Reshaping a nanobody against a DUF4440 protein

A glutamine on one strand of the target, a DUF4440 domain-containing protein from Bacteroidota, is met by several residues of the starting nanobody at once. Its amide can both donate and accept hydrogen bonds, and it shares the site with hydrophobic and acidic side chains. The structures and binding outcomes described here come from calculation, and none has been measured.

Target sequence: MSSIILNEQKILDIENQLREAMQKSDVGILDQLLHDDLLFVLSDGEVITKEMDLETHRSGNLVLEEITSSIDSVKQIGENVVVTLSSKIKGKMLEQNFEGNFRYLRVWKMFDGQLKVIAGSCVAI

Starting nanobody: QVQLVESGGALVQPGGSLRLSCAASGFSISGKSVRWYRQAPGKEREWVAGMLTVFGLISYEDSVKGRFTISRDDARNTVYLQMNSLKPEDTAVYYCNVGLLGRYWGQGTQVTVSS

Residues are numbered sequentially along each chain, not by an antibody scheme. The glutamine is target Q96, which the binder reaches through framework W47 and through CDR2, the second of its binding loops. Binder Y37 and W47 hydrogen-bond to the backbone of the target's neighboring L94–E95 loop, while CDR1 and CDR3 meet the stretch from target L42 to E46. Each trial makes replacements in the template, the best design so far, and is compared with it.

Trial 1, I58T+R103E, gives a far poorer predicted binder, with no reliable binding pose. In the template, CDR3 residue R103 forms a salt bridge with target E46 and lies against target M52. Glutamate would put like charges together, a plausible cause, although the replacement of CDR2 residue I58, which has no steady target contact, may also matter.

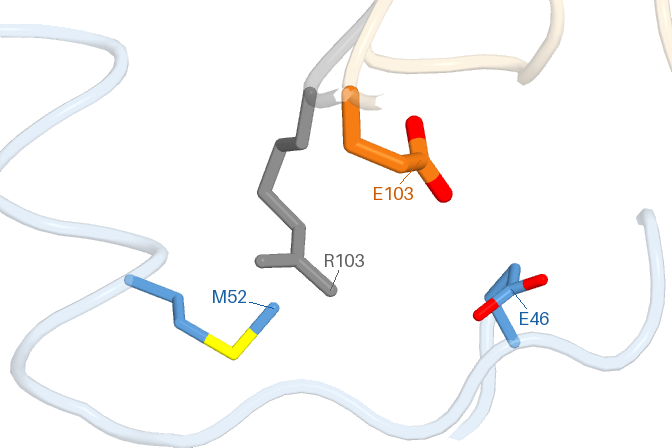
R103E beside target E46 and M52, with the old side chain in gray, the new one in orange and target residues in blue. In every panel, a dashed line is a polar contact in that particular model; some don't hold up in repeat predictions, and the text doesn't count them.

In trial 2, L100N+L101N is strongly disfavored by the calculation, and no dependable pose emerges. Both CDR3 leucines rest on target L42, and L101 also reaches target I48 and M93. Asparagine is similar in size but polar, and probably gains too little on this greasy patch to repay the loss of its water.

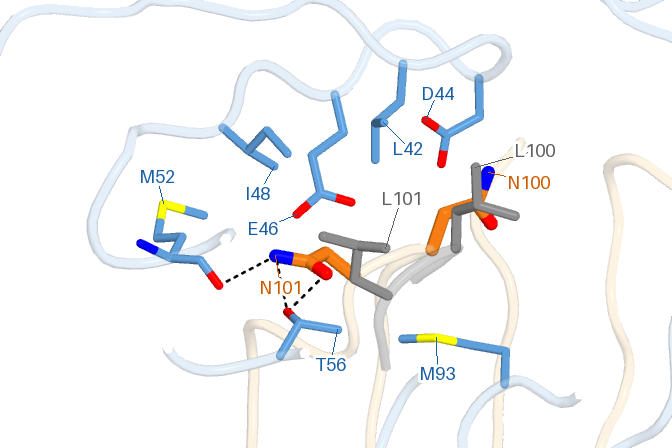
L100N+L101N with nearby target residues, including L42, I48 and M93.

Trial 3 combines L52V+F55M+G99R and ranks much worse, again without a credible pose. CDR2 residues L52 and F55 both cover target F98, and F55 extends to target G100 and F102. CDR3 residue G99 only grazes target D44 and E46. Reduced hydrophobic cover or crowding by arginine could each be responsible.

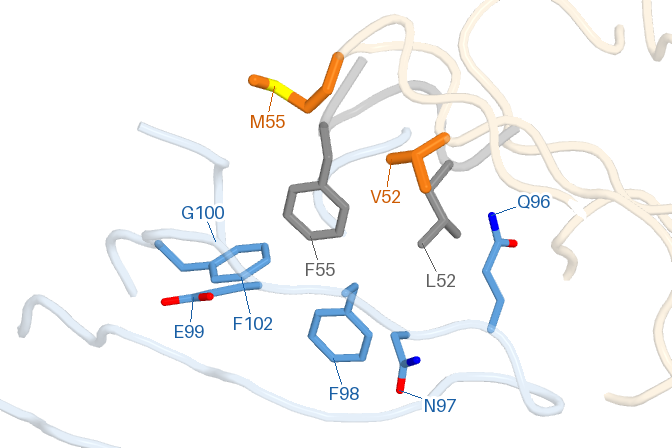
L52V+F55M, laid onto the template's pose, near target Q96, F98 and F102.

F55I, in trial 4, is predicted to improve binding. The isoleucine keeps the contact with target F102 but gives up F98 and G100, and binder L57 now settles against F98. The smaller, branched side chain may let CDR2 share out this aromatic surface more comfortably. The variant becomes the template.

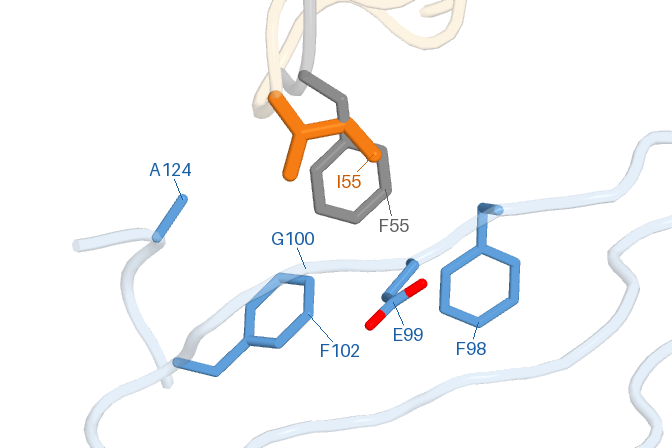
F55I alongside target F98, G100 and F102.

Trial 5, V54Y, ranks worse. The CDR2 valine sits against target S43 and D44, whereas tyrosine reaches to target F102 and A124. Binder R35 gains a hydrogen bond to target Q96, but binder I55 loses F102 and L57 loses F98. The large ring appears to displace its neighbors from their hydrophobic partners.

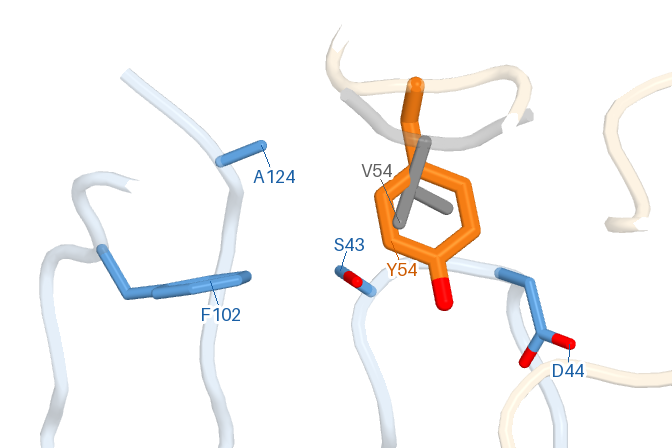
V54Y among target S43, D44, F102 and A124.

With L52Y+R103K in trial 6, predicted binding is severely impaired and the pose is uncertain. Tyrosine may be too bulky where binder L52 meets target F98. Lysine keeps the positive charge facing target E46 but lacks arginine's broad hydrogen-bonding group. Either replacement could account for the loss.

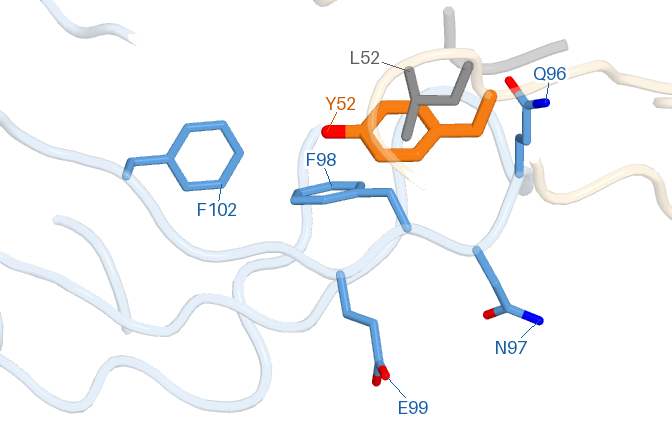
L52Y near target Q96, F98 and F102.

Trial 7, K32T+L100E+G102L, is heavily disfavored and yields no trustworthy pose. Threonine cannot form the salt bridge from CDR1 residue K32 to target D44. Glutamate brings a negative charge to where binder L100 touches that same aspartate and target L42. Leucine adds bulk at CDR3 residue G102, which only brushes target L94. The effects cannot be separated.

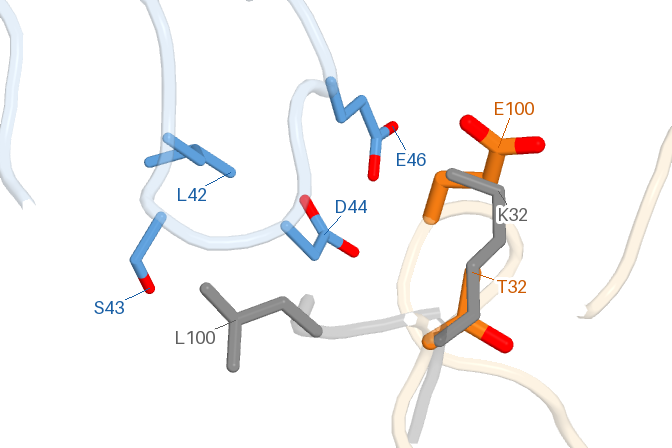
K32T+L100E, laid onto the template's pose, near target L42, D44 and E46.

G102V alone, in trial 8, makes a much poorer predicted binder with no settled pose. The glycine's faint contact with target L94 does not explain so large an effect. There may be no room for a side chain, or CDR3 may need a backbone shape that glycine adopts most easily.

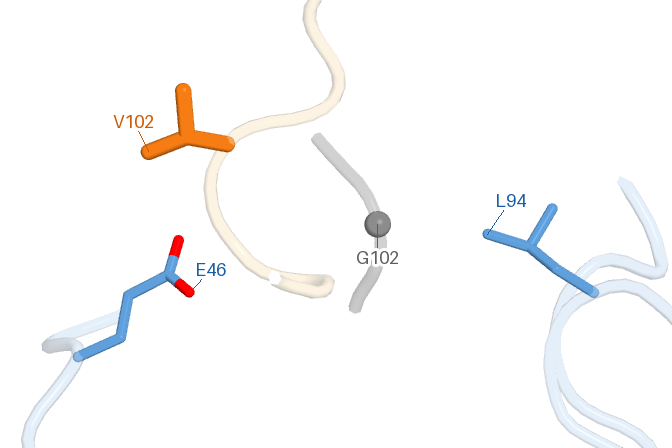
G102V, laid onto the template's pose, with target E46 and L94.

In trial 9, R103Q ranks far worse. Glutamine hardly reaches target E46, and both the salt bridge and the contact with target M52 disappear. Binder K32 picks up a salt bridge to E46, evidently without compensating. This single replacement suggests that arginine's charge and reach matter, in keeping with the trials that contain glutamate or lysine here.

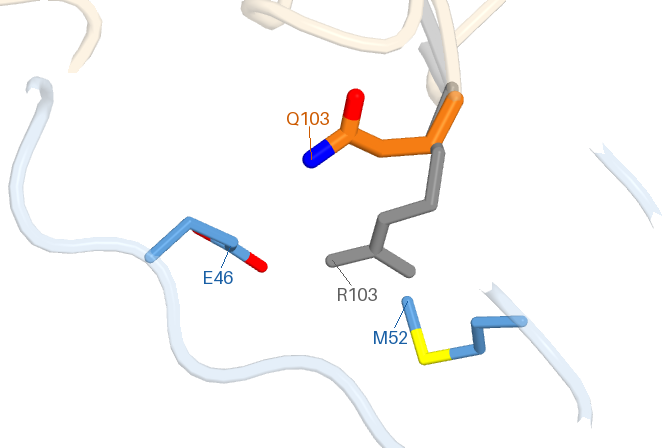
R103Q opposite target E46 and M52.

Trial 10, S59N+G102I, is predicted to impair binding greatly, and no convincing pose is found. CDR2 residue S59 hydrogen-bonds to target Q96, a role asparagine could also fill. Isoleucine at binder position 102 is the likelier cause, since the similarly branched valine is strongly disfavored there on its own.

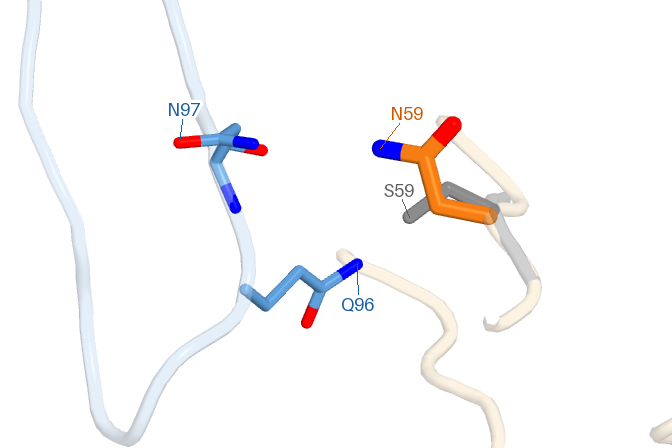
S59N, laid onto the template's pose, beside target Q96 and N97.

The calculation disfavors V54I+I55F in trial 11. Binder I54 adds target F102 to its contacts with S43 and D44, F55 again spans target F98, G100 and F102, and binder L101 gains target M93. Yet binder L57 loses F98. The reversal of trial 4 may be enough to explain the result, though I54 could contribute.

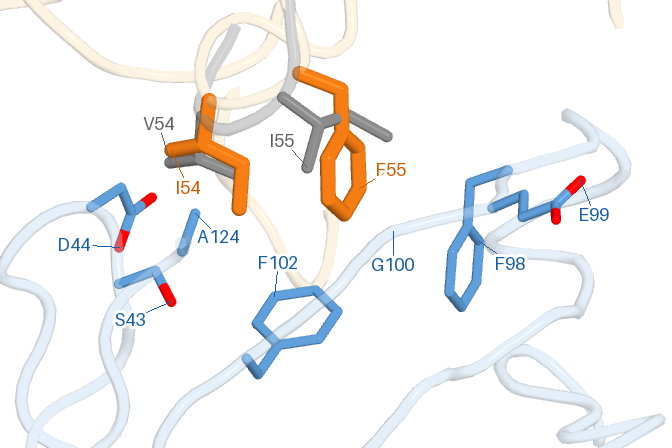
V54I+I55F with target S43, D44, F98 and F102.

Trial 12, S59N+L100I, produces a better predicted binder. N59 keeps the hydrogen bond to target Q96 and adds one to the backbone of target N97, while binder R35 now lies against Q96 and hydrogen-bonds to it. I100 stays on target L42 and D44, although the backbone hydrogen bond to D44 is lost. The richer polar network is a plausible source of the gain, but neither replacement is tested alone. Both enter the template.

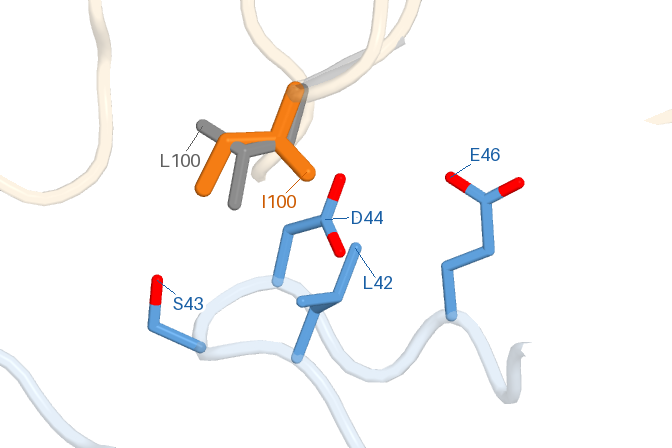
L100I next to target L42, S43, D44 and E46.

G31M+S33T+V54A, in trial 13, ranks about the same. In CDR1, M31 skims target D44 as the glycine does, and T33 comes lightly against target D44 and Q96. Binder A54 keeps target S43 but loses D44. Binder K32 adds close contact and a backbone hydrogen bond with D44, and R35 reaches target M93. Small gains and losses may cancel, and the template is retained.

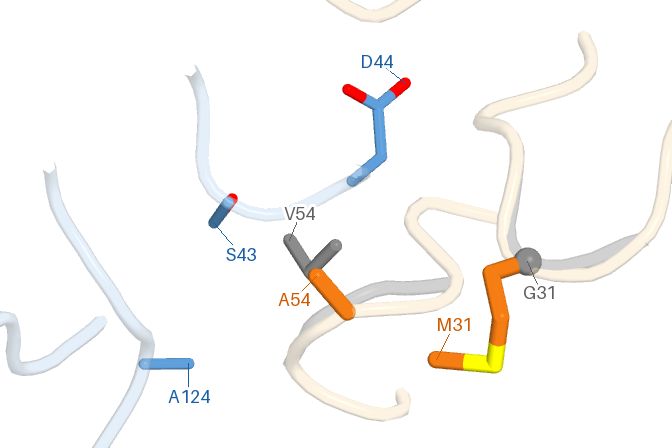
G31M and V54A near target S43, D44 and A124.

Trial 14, I100G+L101Q, is a far poorer predicted binder and has no well-defined pose. Glycine removes the side chain covering target L42 and D44, and glutamine offers a polar amide to target L42 and I48. As in trial 2, stripping the hydrophobic pair from CDR3 seems to remove an anchor.

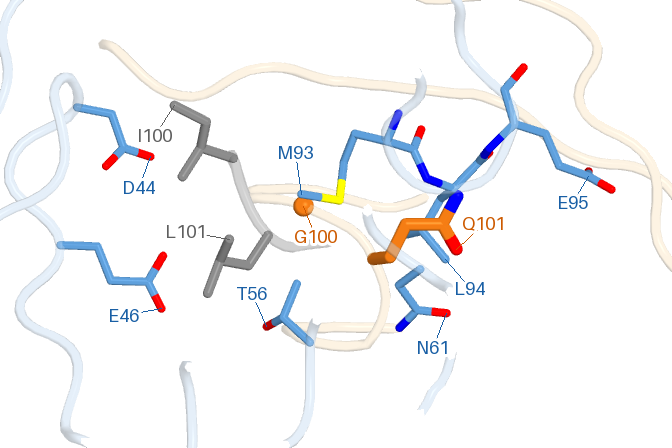
I100G+L101Q, laid onto the template's pose, with target residues including D44, E46 and M93.

In trial 15, G50S is strongly disfavored. The backbone of this CDR2 glycine hydrogen-bonds to target Q96. Serine also bonds to Q96, and binder L52 gains contact with it, but binder R35 loses its hold on that glutamine and W47 no longer rests against target E95. Even a small side chain appears to disturb this closely fitted region.

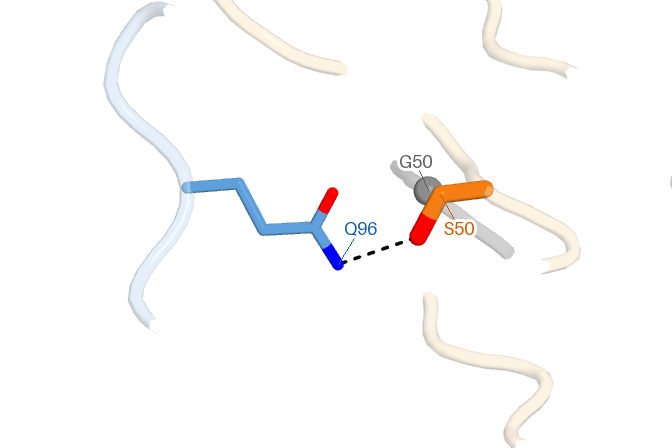
G50S beside target Q96.

Trial 16, G31M+S33T+T53E, is favored by the calculation. Binder M31 and T33 touch target D44 and Q96, respectively, only lightly, and CDR2 position 53 has no steady contact before or after. Binder K32 gains close contact with D44, and R35 with target M93. Both gains also appear in trial 13, which shares the CDR1 replacements and is no better than its template, so the contacts do not explain the improvement. All three replacements are carried forward.

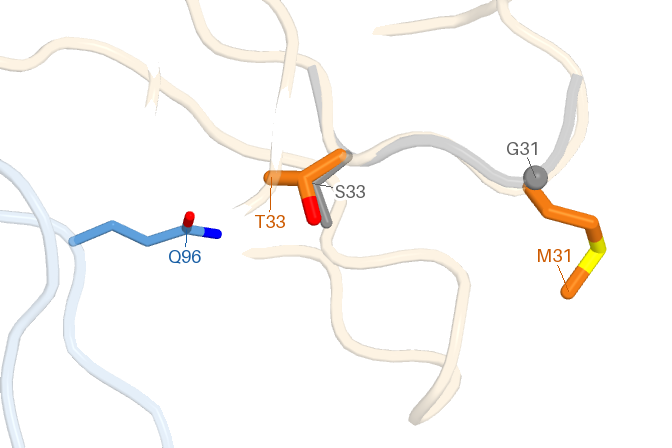
G31M and S33T with target Q96.

S28T+V34A+V54A, in trial 17, leaves predicted binding essentially unchanged. CDR1 positions 28 and 34 have no steady target contact in either form, and A54 trades valine's contacts with target S43 and D44 for slight ones with S43 and A124. Binder I55 gains target G100, while K32 loses D44, salt bridge included, and L52 loses target F98. These losses cost surprisingly little, and the template stands.

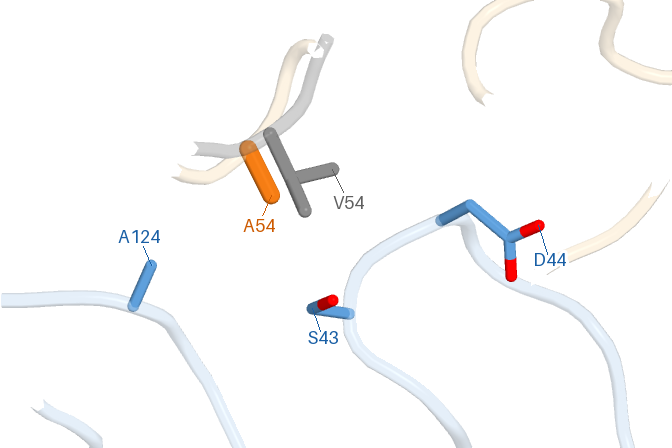
V54A among target S43, D44 and A124.

Trial 18, V54A+G56D, ranks about level with the template and is not adopted. Binder A54 again just grazes target S43 and A124, and CDR2 position 56 makes no steady contact as glycine or aspartate. The salt bridge between binder K32 and target D44 is lost here too, suggesting that it is dispensable in this setting.

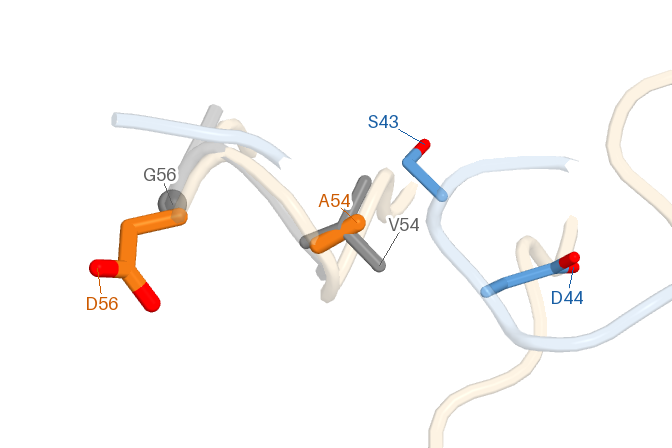
V54A+G56D near target S43 and D44.

The best design overall is that of trial 16, which carries G31M+S33T+T53E+F55I+S59N+L100I. It ranks far better than the starting nanobody, and its interface is predicted with confidence.

Final nanobody: QVQLVESGGALVQPGGSLRLSCAASGFSISMKTVRWYRQAPGKEREWVAGMLEVIGLINYEDSVKGRFTISRDDARNTVYLQMNSLKPEDTAVYYCNVGILGRYWGQGTQVTVSS

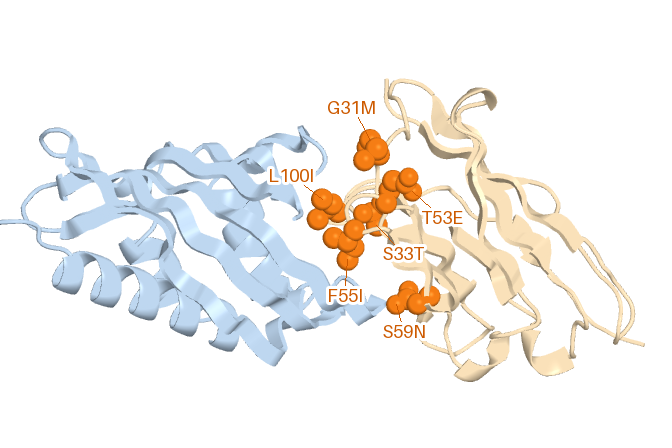
The final complex, with the target in pale blue, the binder in pale orange and the side chains that differ from the start as orange spheres.

Against this target, the predictions favor hydrophobic cover of two patches. Binder I100 and L101 serve the patch at target L42 and I48, while binder L52, I55 and L57 share target F98 and F102, with isoleucine preferred to phenylalanine at 55. Arginine at binder position 103 suits target E46 and M52, and appears more important than the salt bridge from binder K32 to target D44. Target Q96 is best met by hydrogen-bonding partners such as binder R35 and N59. Binder Y37 and W47 hold the target's L94–E95 loop, though neither is varied.

The predictions also favor keeping glycine at binder positions 50 and 102, and a small side chain at 54, where valine serves and alanine is tolerated in the combinations tried. They argue against a bulky ring at 54, loss of the arginine at 103, and polar replacements of the hydrophobic pair at 100 and 101.